The target was the hydrogenase maturation nickel metallochaperone HypA from Bacillota.

Target sequence: MHEGAVCTEIIDIVSRAAAANDIRKVDEIILSVGPYSCLNPGQLNFYFEVAREGTCMAQASILVERDEALTGVSQMYIREIRGE

Starting antibody Fv, numbered sequentially along each chain: VH: EVKLVESGGGLVQPGGSLRLACATSGFTFSDYSMSWVRQPPGKALEWLGFILGKKYGFTTEYSASVKGRFTISRDNSQSSLYLQMNTLRAEDSATYYCARYSKRTKQGLGYWGQGTLVTVSA VL: DIVMTQSPSSLAVSAGEKVTMNCKSSQSLLIPANGINVLAWYQQKPGQSPKLLIYWASNRDSGVPDRFTGSGSGTDFALTISSVQAEDLAVYYCKQSFDKETFGGGTKLEIK

Here is the predicted structure of the unmutated complex.
Amino acid sequence: MHEGAVCTEIIDIVSRAAAANDIRKVDEIILSVGPYSCLNPGQLNFYFEVAREGTCMAQASILVERDEALTGVSQMYIREIRGE
Amino acid sequence: EVKLVESGGGLVQPGGSLRLACATSGFTFSDYSMSWVRQPPGKALEWLGFILGKKYGFTTEYSASVKGRFTISRDNSQSSLYLQMNTLRAEDSATYYCARYSKRTKQGLGYWGQGTLVTVSA
Amino acid sequence: DIVMTQSPSSLAVSAGEKVTMNCKSSQSLLIPANGINVLAWYQQKPGQSPKLLIYWASNRDSGVPDRFTGSGSGTDFALTISSVQAEDLAVYYCKQSFDKETFGGGTKLEIK
Repeated sequence: MHEGAVCTEIIDIVSRAAAANDIRKVDEIILSVGPYSCLNPGQLNFYFEVAREGTCMAQASILVERDEALTGVSQMYIREIRGE
Repeated sequence: EVKLVESGGGLVQPGGSLRLACATSGFTFSDYSMSWVRQPPGKALEWLGFILGKKYGFTTEYSASVKGRFTISRDNSQSSLYLQMNTLRAEDSATYYCARYSKRTKQGLGYWGQGTLVTVSA
Repeated sequence: DIVMTQSPSSLAVSAGEKVTMNCKSSQSLLIPANGINVLAWYQQKPGQSPKLLIYWASNRDSGVPDRFTGSGSGTDFALTISSVQAEDLAVYYCKQSFDKETFGGGTKLEIK
């Protein structure tokens, strides 16, 4: 699993969603993954700490939730962004 | 003062096992991610793996060269990092370093121990 | 799987000269969103442990002299020492941290 590549994709999606919704500061990102996903939340946030620098997500963390409807091991989506 | 001191190196036969320790002081050990890095005599540095800090759930990752043979662990109550090395080969002969990640640079290895020498020889 | 290739493998210069050594990655180390390249440079003097010099391709770590400059982006990076001092005798390693961690093969700098 390439948590660094996942971080790059998350940053792109959240940046667009934040701009579209006039969110200037993202506090939390809720990522839904399948129950059998190999994504490691700890490693994801380790890489995210560099990837978020200088962005509207600079103070944010990624919360990973399991969603039983996602049956693919690499299926994931951003369920929610929380911010101001 | 941050200190990292490796120990447990020595001479071992091929196929053998060895456990290295890294005693730490001068910082709250559980908060920091750590790596093991080795260097064969006269050769380049080689990253072996990390064990992440408390914020990241103490998870481990390994280089392909040692995955399945080496295990990184930590004892946060004793502020100590370990490397269990199994099925040792001649190419595992090296100086082994423990290193601490910097919080400011995130993934920079800002502090290093002095190293401990492992020699795998018949 | 990211391979790091350094060149040259060694070089020798007189004190006061400018040197540039190169590091190439098999994949881009650039995070497009913030422009950070996840590349570091380490110095290892004879008989010593490595020391972090440069992080994120171009930022000097605390206490690193101004003569050390990191540059480059994507796959091509360089470390430049503007006026080499006798104490700069070392092997210099680049390291990527974009996906796991990989050191380059090193560049040995000698002072004549």

All structures and outcomes here were computed rather than measured, so every statement about binding is a prediction.

The first variant was VH p.Ser33Gly/p.Leu52Arg. VH Ser33 had only grazed target Phe46, while VH Leu52 in CDR-H2 had rested against target Gln43 and Phe46. Predicted affinity fell sharply. The arginine reached the same residues as the leucine, but the glycine made no steady contact and VH Tyr101 lost Phe46. Looser packing around that aromatic ring may have outweighed the new hydrogen bonds from VH Glu61.

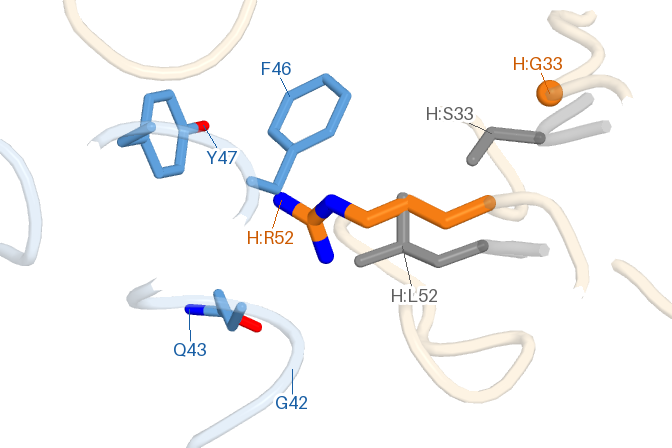
VH p.Ser33Gly/p.Leu52Arg, with old side chains in gray, new ones in orange, and target Gln43, Phe46 and Tyr47 in blue. The close-ups each come from a single predicted structure, whose polar contacts are dashed; the text goes by what most predictions agree on, which may be fewer bonds.

VH p.Leu52Lys/p.Thr59Asp replaced the same leucine along with a threonine that had lain against target Asn40. This variant scored far below the starting design. It could not be placed reliably on the target, so no contacts were available to explain the result.

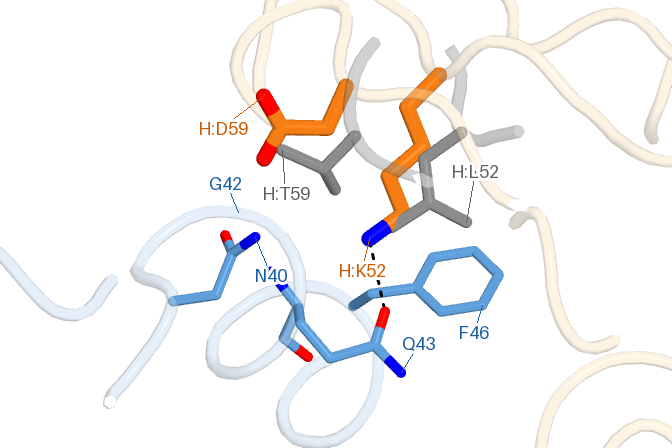
VH p.Leu52Lys/p.Thr59Asp with target Asn40, Gln43 and Phe46.

Next came VH p.Phe50Arg/p.Tyr56Phe, both in CDR-H2. VH Phe50 had touched target Gln43 and Phe46, and VH Tyr56 had covered target Gly42, Asn45, Phe46 and Glu49, hydrogen-bonding to the glutamate. Predicted affinity rose, making this the best design so far. VH Arg50 stayed against Phe46 and added hydrogen bonds to target Gln43 and Tyr47, while VH Thr59 also bonded to Gln43. VH Phe56 kept the tyrosine's packing without its hydrogen bond. Arginine plausibly suited this mixed surface because its stem can pack while its tip donates hydrogen bonds.

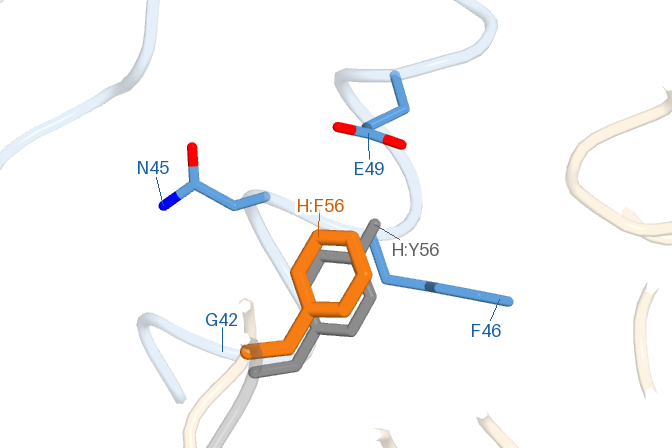
VH p.Tyr56Phe with target Gly42, Asn45, Phe46 and Glu49.

On that background, VL p.Asn34His/p.Ile36Val altered CDR-L1. The asparagine had hydrogen-bonded to the backbone of target Val50, Ala51 and Glu53, and the isoleucine had leaned on Val50 and Glu53. The pair was computed to be strongly unfavorable. VL His34 lay against target Gly54 and Thr55 instead, and the shorter VL Val36 hardly reached Val50. Losing backbone bonds and packing together probably loosened the hold on the end of this target helix.

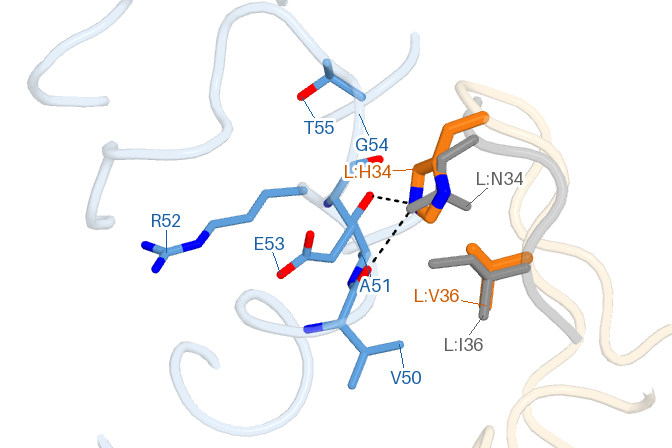
VL p.Asn34His/p.Ile36Val with the target stretch from Val50 to Thr55.

VH p.Leu52Val was then combined with VL p.Ala33Leu. The VH leucine had contacted target Gln43 and Phe46, and the VL alanine target Ile11. The variant scored above the best design so far and took its place. VH Val52 kept Phe46, against which VH Ser33 now also settled, and VL Leu33 spanned target Ile11, Ser15 and Thr55. Either a closer fit around Phe46 or the wider hydrophobic reach of CDR-L1 could have accounted for the gain.

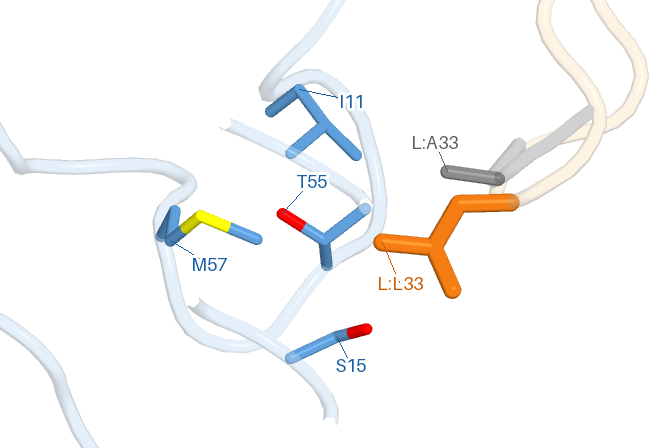
VL p.Ala33Leu with target Ile11, Ser15, Thr55 and Met57.

VH p.Arg50Val with VL p.Leu33His exchanged the arginine bonded to target Gln43 and Tyr47 and the leucine lying across target Ile11, Ser15 and Thr55. A large fall in predicted affinity followed. VH Val50 touched only target Phe46, VL His33 touched only Ile11, and VH Thr59 and Thr60 lost their hydrogen bonds to target Asn40. Valine cannot supply arginine's polar tip, and histidine is less hydrophobic than leucine, so both may have contributed.

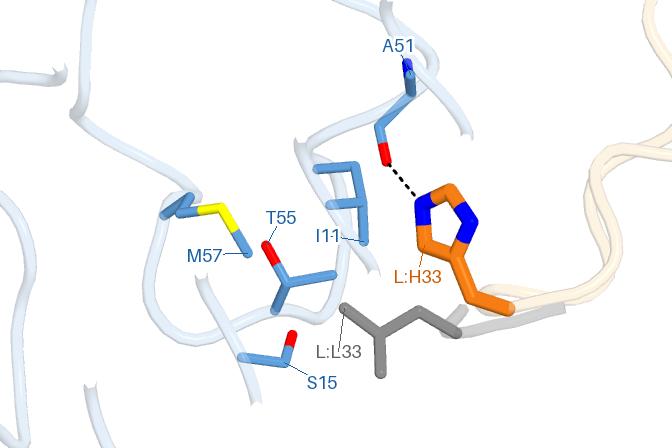
VL p.Leu33His with target Ile11, Ser15 and Thr55.

VH p.Arg50Phe/p.Val52Leu restored two starting residues. Both outgoing side chains had touched target Phe46, with the arginine also bonding to target Gln43 and Tyr47. The variant scored below the best design so far. The restored residues each packed against Gln43 and Phe46, but the arginine's hydrogen bonds were gone, as were those from VH Thr59 to Gln43. This supported VH Arg50 and Val52 as a pair, and suggested that Gln43 was better served by polar partners.

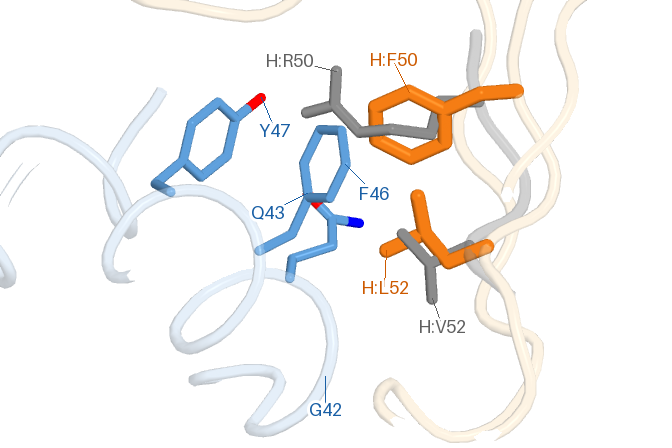
VH p.Arg50Phe/p.Val52Leu with target Gln43, Phe46 and Tyr47.

In VH p.Thr59Asn/p.Tyr101Asp, the outgoing threonine had hydrogen-bonded to target Asn40 and Gln43, and the CDR-H3 tyrosine had sat against target Phe46. Predicted affinity fell steeply. VH Asn59 still bonded to Asn40 but merely touched Gln43, VH Asp101 found no lasting partner, and VH Arg50 lost its bond to Gln43. Trading an aromatic neighbor of Phe46 for a carboxylate was a likely cost, although the thinner polar network could also have mattered.

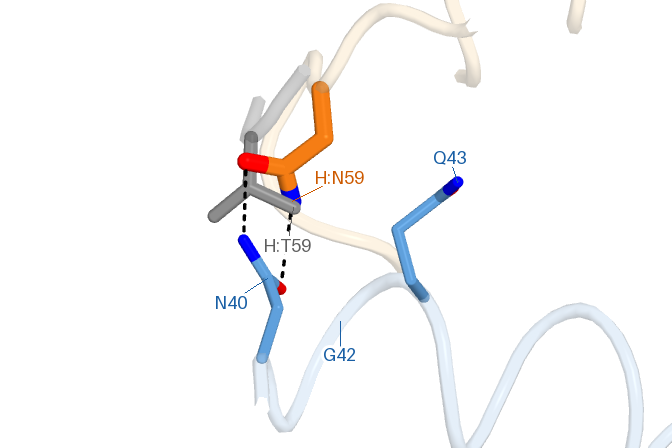
VH p.Thr59Asn with target Asn40, Gly42 and Gln43.

VL p.Ile31Tyr/p.Lys100Gly changed an isoleucine resting on target Val50 and Ala51, and a CDR-L3 lysine whose backbone bonded to target Tyr47. The combination was computed to be favorable and became the best design so far. Both new residues kept those contacts, and VL Asp99 gained a hydrogen bond to the backbone of target Gly4. The ring may have covered its patch more fully, or the glycine may have let the loop adjust, but such similar contacts left the cause uncertain.

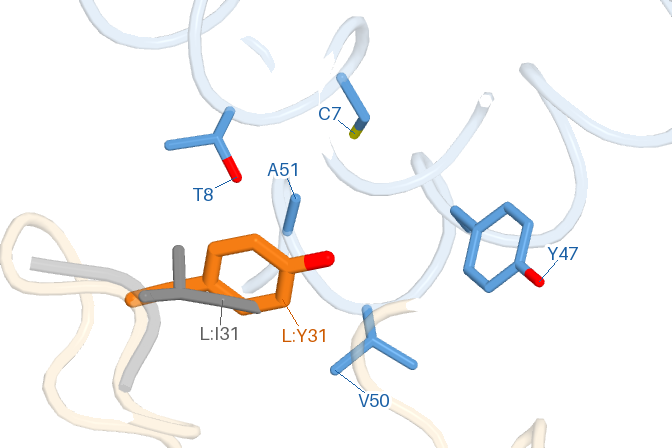
VL p.Ile31Tyr with target Cys7, Thr8, Tyr47, Val50 and Ala51.

The next variant paired VH p.Thr59Ser with VL p.Asn34His. The threonine had bonded to target Asn40 and Gln43, and the asparagine to the backbone of target Val50, Ala51 and Glu53. Predicted affinity fell. Both new residues preserved those bonds, but VH Ser59 no longer packed against Asn40, and VH Thr60 lost its bond there. VL Leu33 also slipped off target Ser15, and VL Ile36 off Val50, perhaps because the bulkier histidine disturbed CDR-L1.

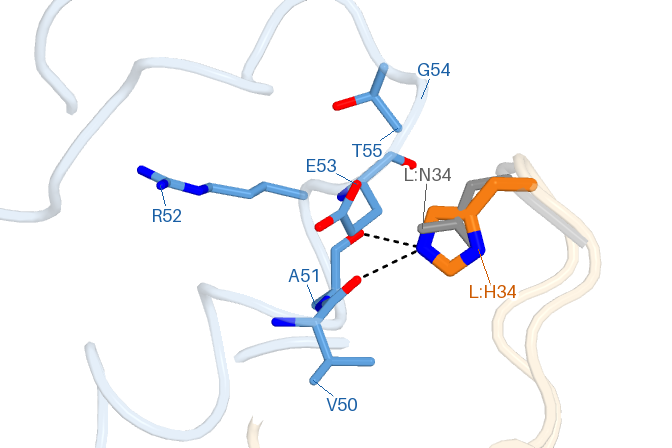
VL p.Asn34His with target Val50, Ala51 and Glu53.

In CDR-H3, VH p.Lys106His/p.Gln107Val replaced a lysine that had formed a salt bridge with target Glu49 and touched target Val50, plus a glutamine lying on target Phe46 and Val50. The variant scored about level with the best design so far and was not kept. VH His106 packed against Glu49 and Val50, and VH Val107 matched the glutamine's contacts. Packing apparently could stand in for this salt bridge.

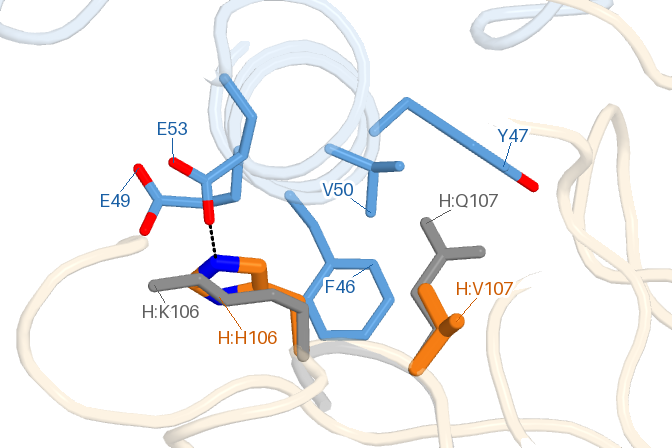
VH p.Lys106His/p.Gln107Val with target Phe46, Glu49 and Val50.

VH p.Lys55Tyr came with VL p.Phe98Leu. The lysine had paired with target Glu49 while sitting near the like charge of target Arg52, and the phenylalanine had just brushed target Gly4, Thr8 and Tyr47. Predicted affinity was essentially unchanged, and neither replacement was retained. Both new residues made only glancing contact, and VH Lys106 also lost its bridge to Glu49. Relief from repulsion may have offset the lost attraction.

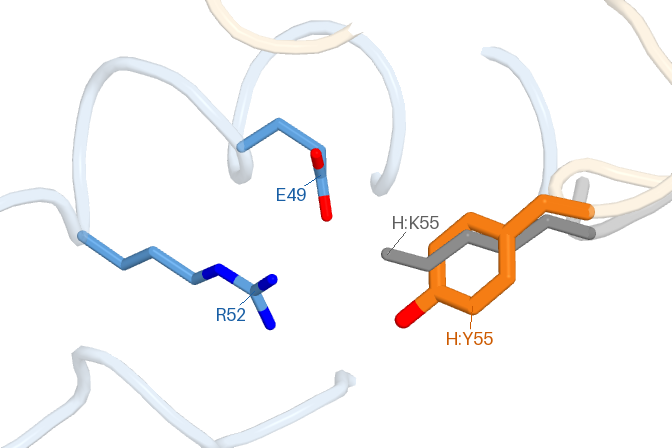
VH p.Lys55Tyr with target Glu49 and Arg52.

VH p.Phe56Ser with VL p.Tyr31Gly replaced two rings, the first lying along target Gly42, Asn45, Phe46 and Glu49, the second on target Val50 and Ala51. This was computed to be unfavorable. VH Ser56 reached only Gly42, VL Gly31 had no stable contact, and the salt bridges to Glu49 disappeared. The small residues probably left too much of the helix uncovered, despite new packing by VL Pro32 against target Thr8 and Ile11.

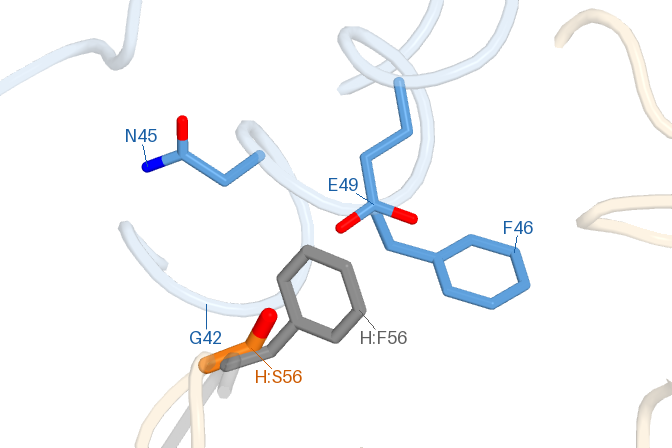
VH p.Phe56Ser with target Gly42, Asn45, Phe46 and Glu49.

VL p.Ile36Thr/p.Asp99Thr followed. The isoleucine had touched target Val50 and Glu53, and the aspartate had hydrogen-bonded to target His2 and the backbone of target Gly4. Predicted affinity held about steady, so the best design so far stood. VL Thr36 kept Val50, and VL Thr99 kept the Gly4 bond while only packing against His2. New contacts from VL Tyr31 and the VL Phe98 backbone near the target's N terminus may have balanced the losses.

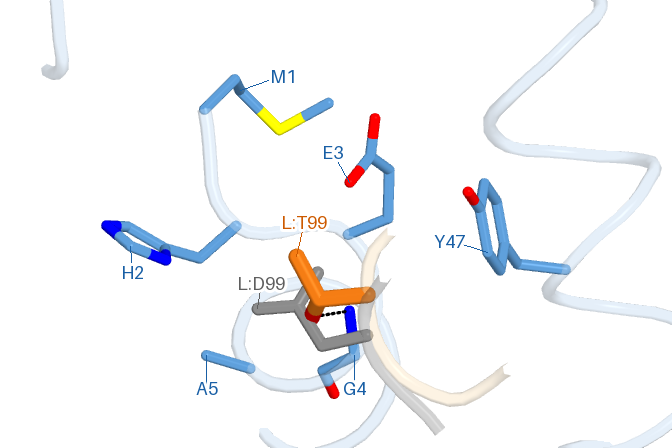
VL p.Asp99Thr with target His2, Glu3 and Gly4.

VH p.Ser33Thr/p.Lys106Tyr changed the serine beside target Phe46 and the lysine that had engaged target Glu49 and Val50. The pair was computed to be roughly neutral and was not carried forward. VH Thr33 maintained the Phe46 contact, whereas VH Tyr106 made no steady contact. The lysine's salt bridge again seemed dispensable, as ion pairs exposed to water often are.

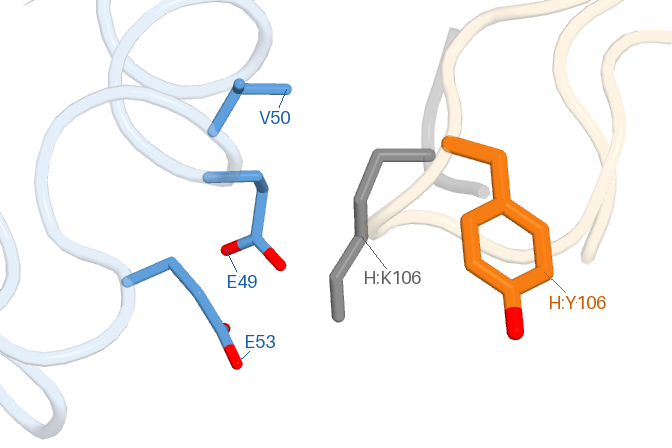
VH p.Lys106Tyr with target Glu49, Val50 and Glu53.

VH p.Thr59Ser was also tried with VL p.Trp56Gly. The threonine had bonded to target Asn40 and Gln43, and the CDR-L2 tryptophan had rested on target Val50 and Glu53. The variant scored on a par with the best design so far, which stayed in place. VH Ser59 kept the hydrogen bonds, while VL Gly56 lost touch with the target, so the tryptophan apparently added little. Tolerance of the serine here also pointed to VL His34 as the likelier cost in their earlier pairing, without proving it.

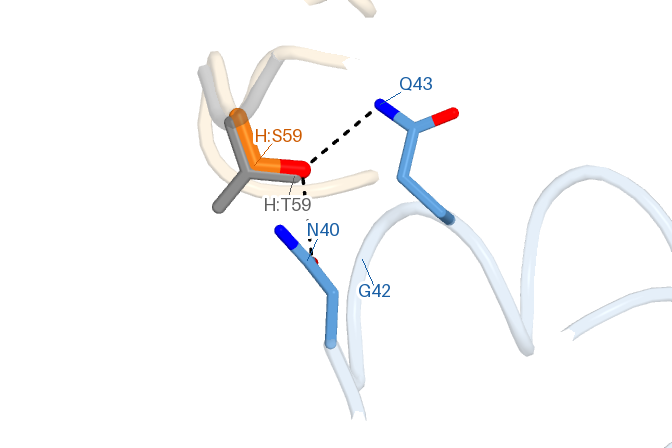
VH p.Thr59Ser with target Asn40, Gly42 and Gln43.

The best design overall carried VH p.Phe50Arg/p.Leu52Val/p.Tyr56Phe and VL p.Ile31Tyr/p.Ala33Leu/p.Lys100Gly. It scored far above the starting design, and its interface was modeled with confidence.

Final sequence: VH: EVKLVESGGGLVQPGGSLRLACATSGFTFSDYSMSWVRQPPGKALEWLGRIVGKKFGFTTEYSASVKGRFTISRDNSQSSLYLQMNTLRAEDSATYYCARYSKRTKQGLGYWGQGTLVTVSA VL: DIVMTQSPSSLAVSAGEKVTMNCKSSQSLLYPLNGINVLAWYQQKPGQSPKLLIYWASNRDSGVPDRFTGSGSGTDFALTISSVQAEDLAVYYCKQSFDGETFGGGTKLEIK

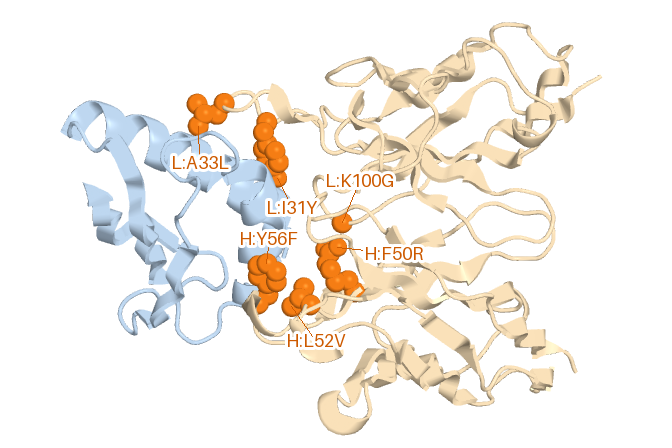
The whole final complex, with the target in pale blue, the binder in pale orange and the side chains that differ from the start as orange spheres.

The predictions favored a binder that covered the target helix bearing Phe46 and Val50 and hydrogen-bonded at both of its ends. Around target Phe46, that meant aromatic rings at VH 56 and 101, a compact hydrophobic residue at VH 52, and serine or threonine at VH 33. Target Asn40, Gln43 and Tyr47 were best met by arginine at VH 50 and a small hydroxyl side chain at VH 59. In VL, the favored set was Tyr31 over target Val50 and Ala51, Leu33 against target Ile11, Asn34 bonding to the backbone at the helix end, and Gly100, which reached target Tyr47 through its backbone alone. VH 55, 106 and 107 and VL 56, 98 and 99 appeared more permissive.

Because replacements came in pairs, the warnings against single residues remained inferences. The predictions argued against a positive charge at VH 52, aspartate at VH 59 or 101, a purely nonpolar residue at VH 50, histidine at VL 33 or 34, and stripping the rings from VH 56 and VL 31 together.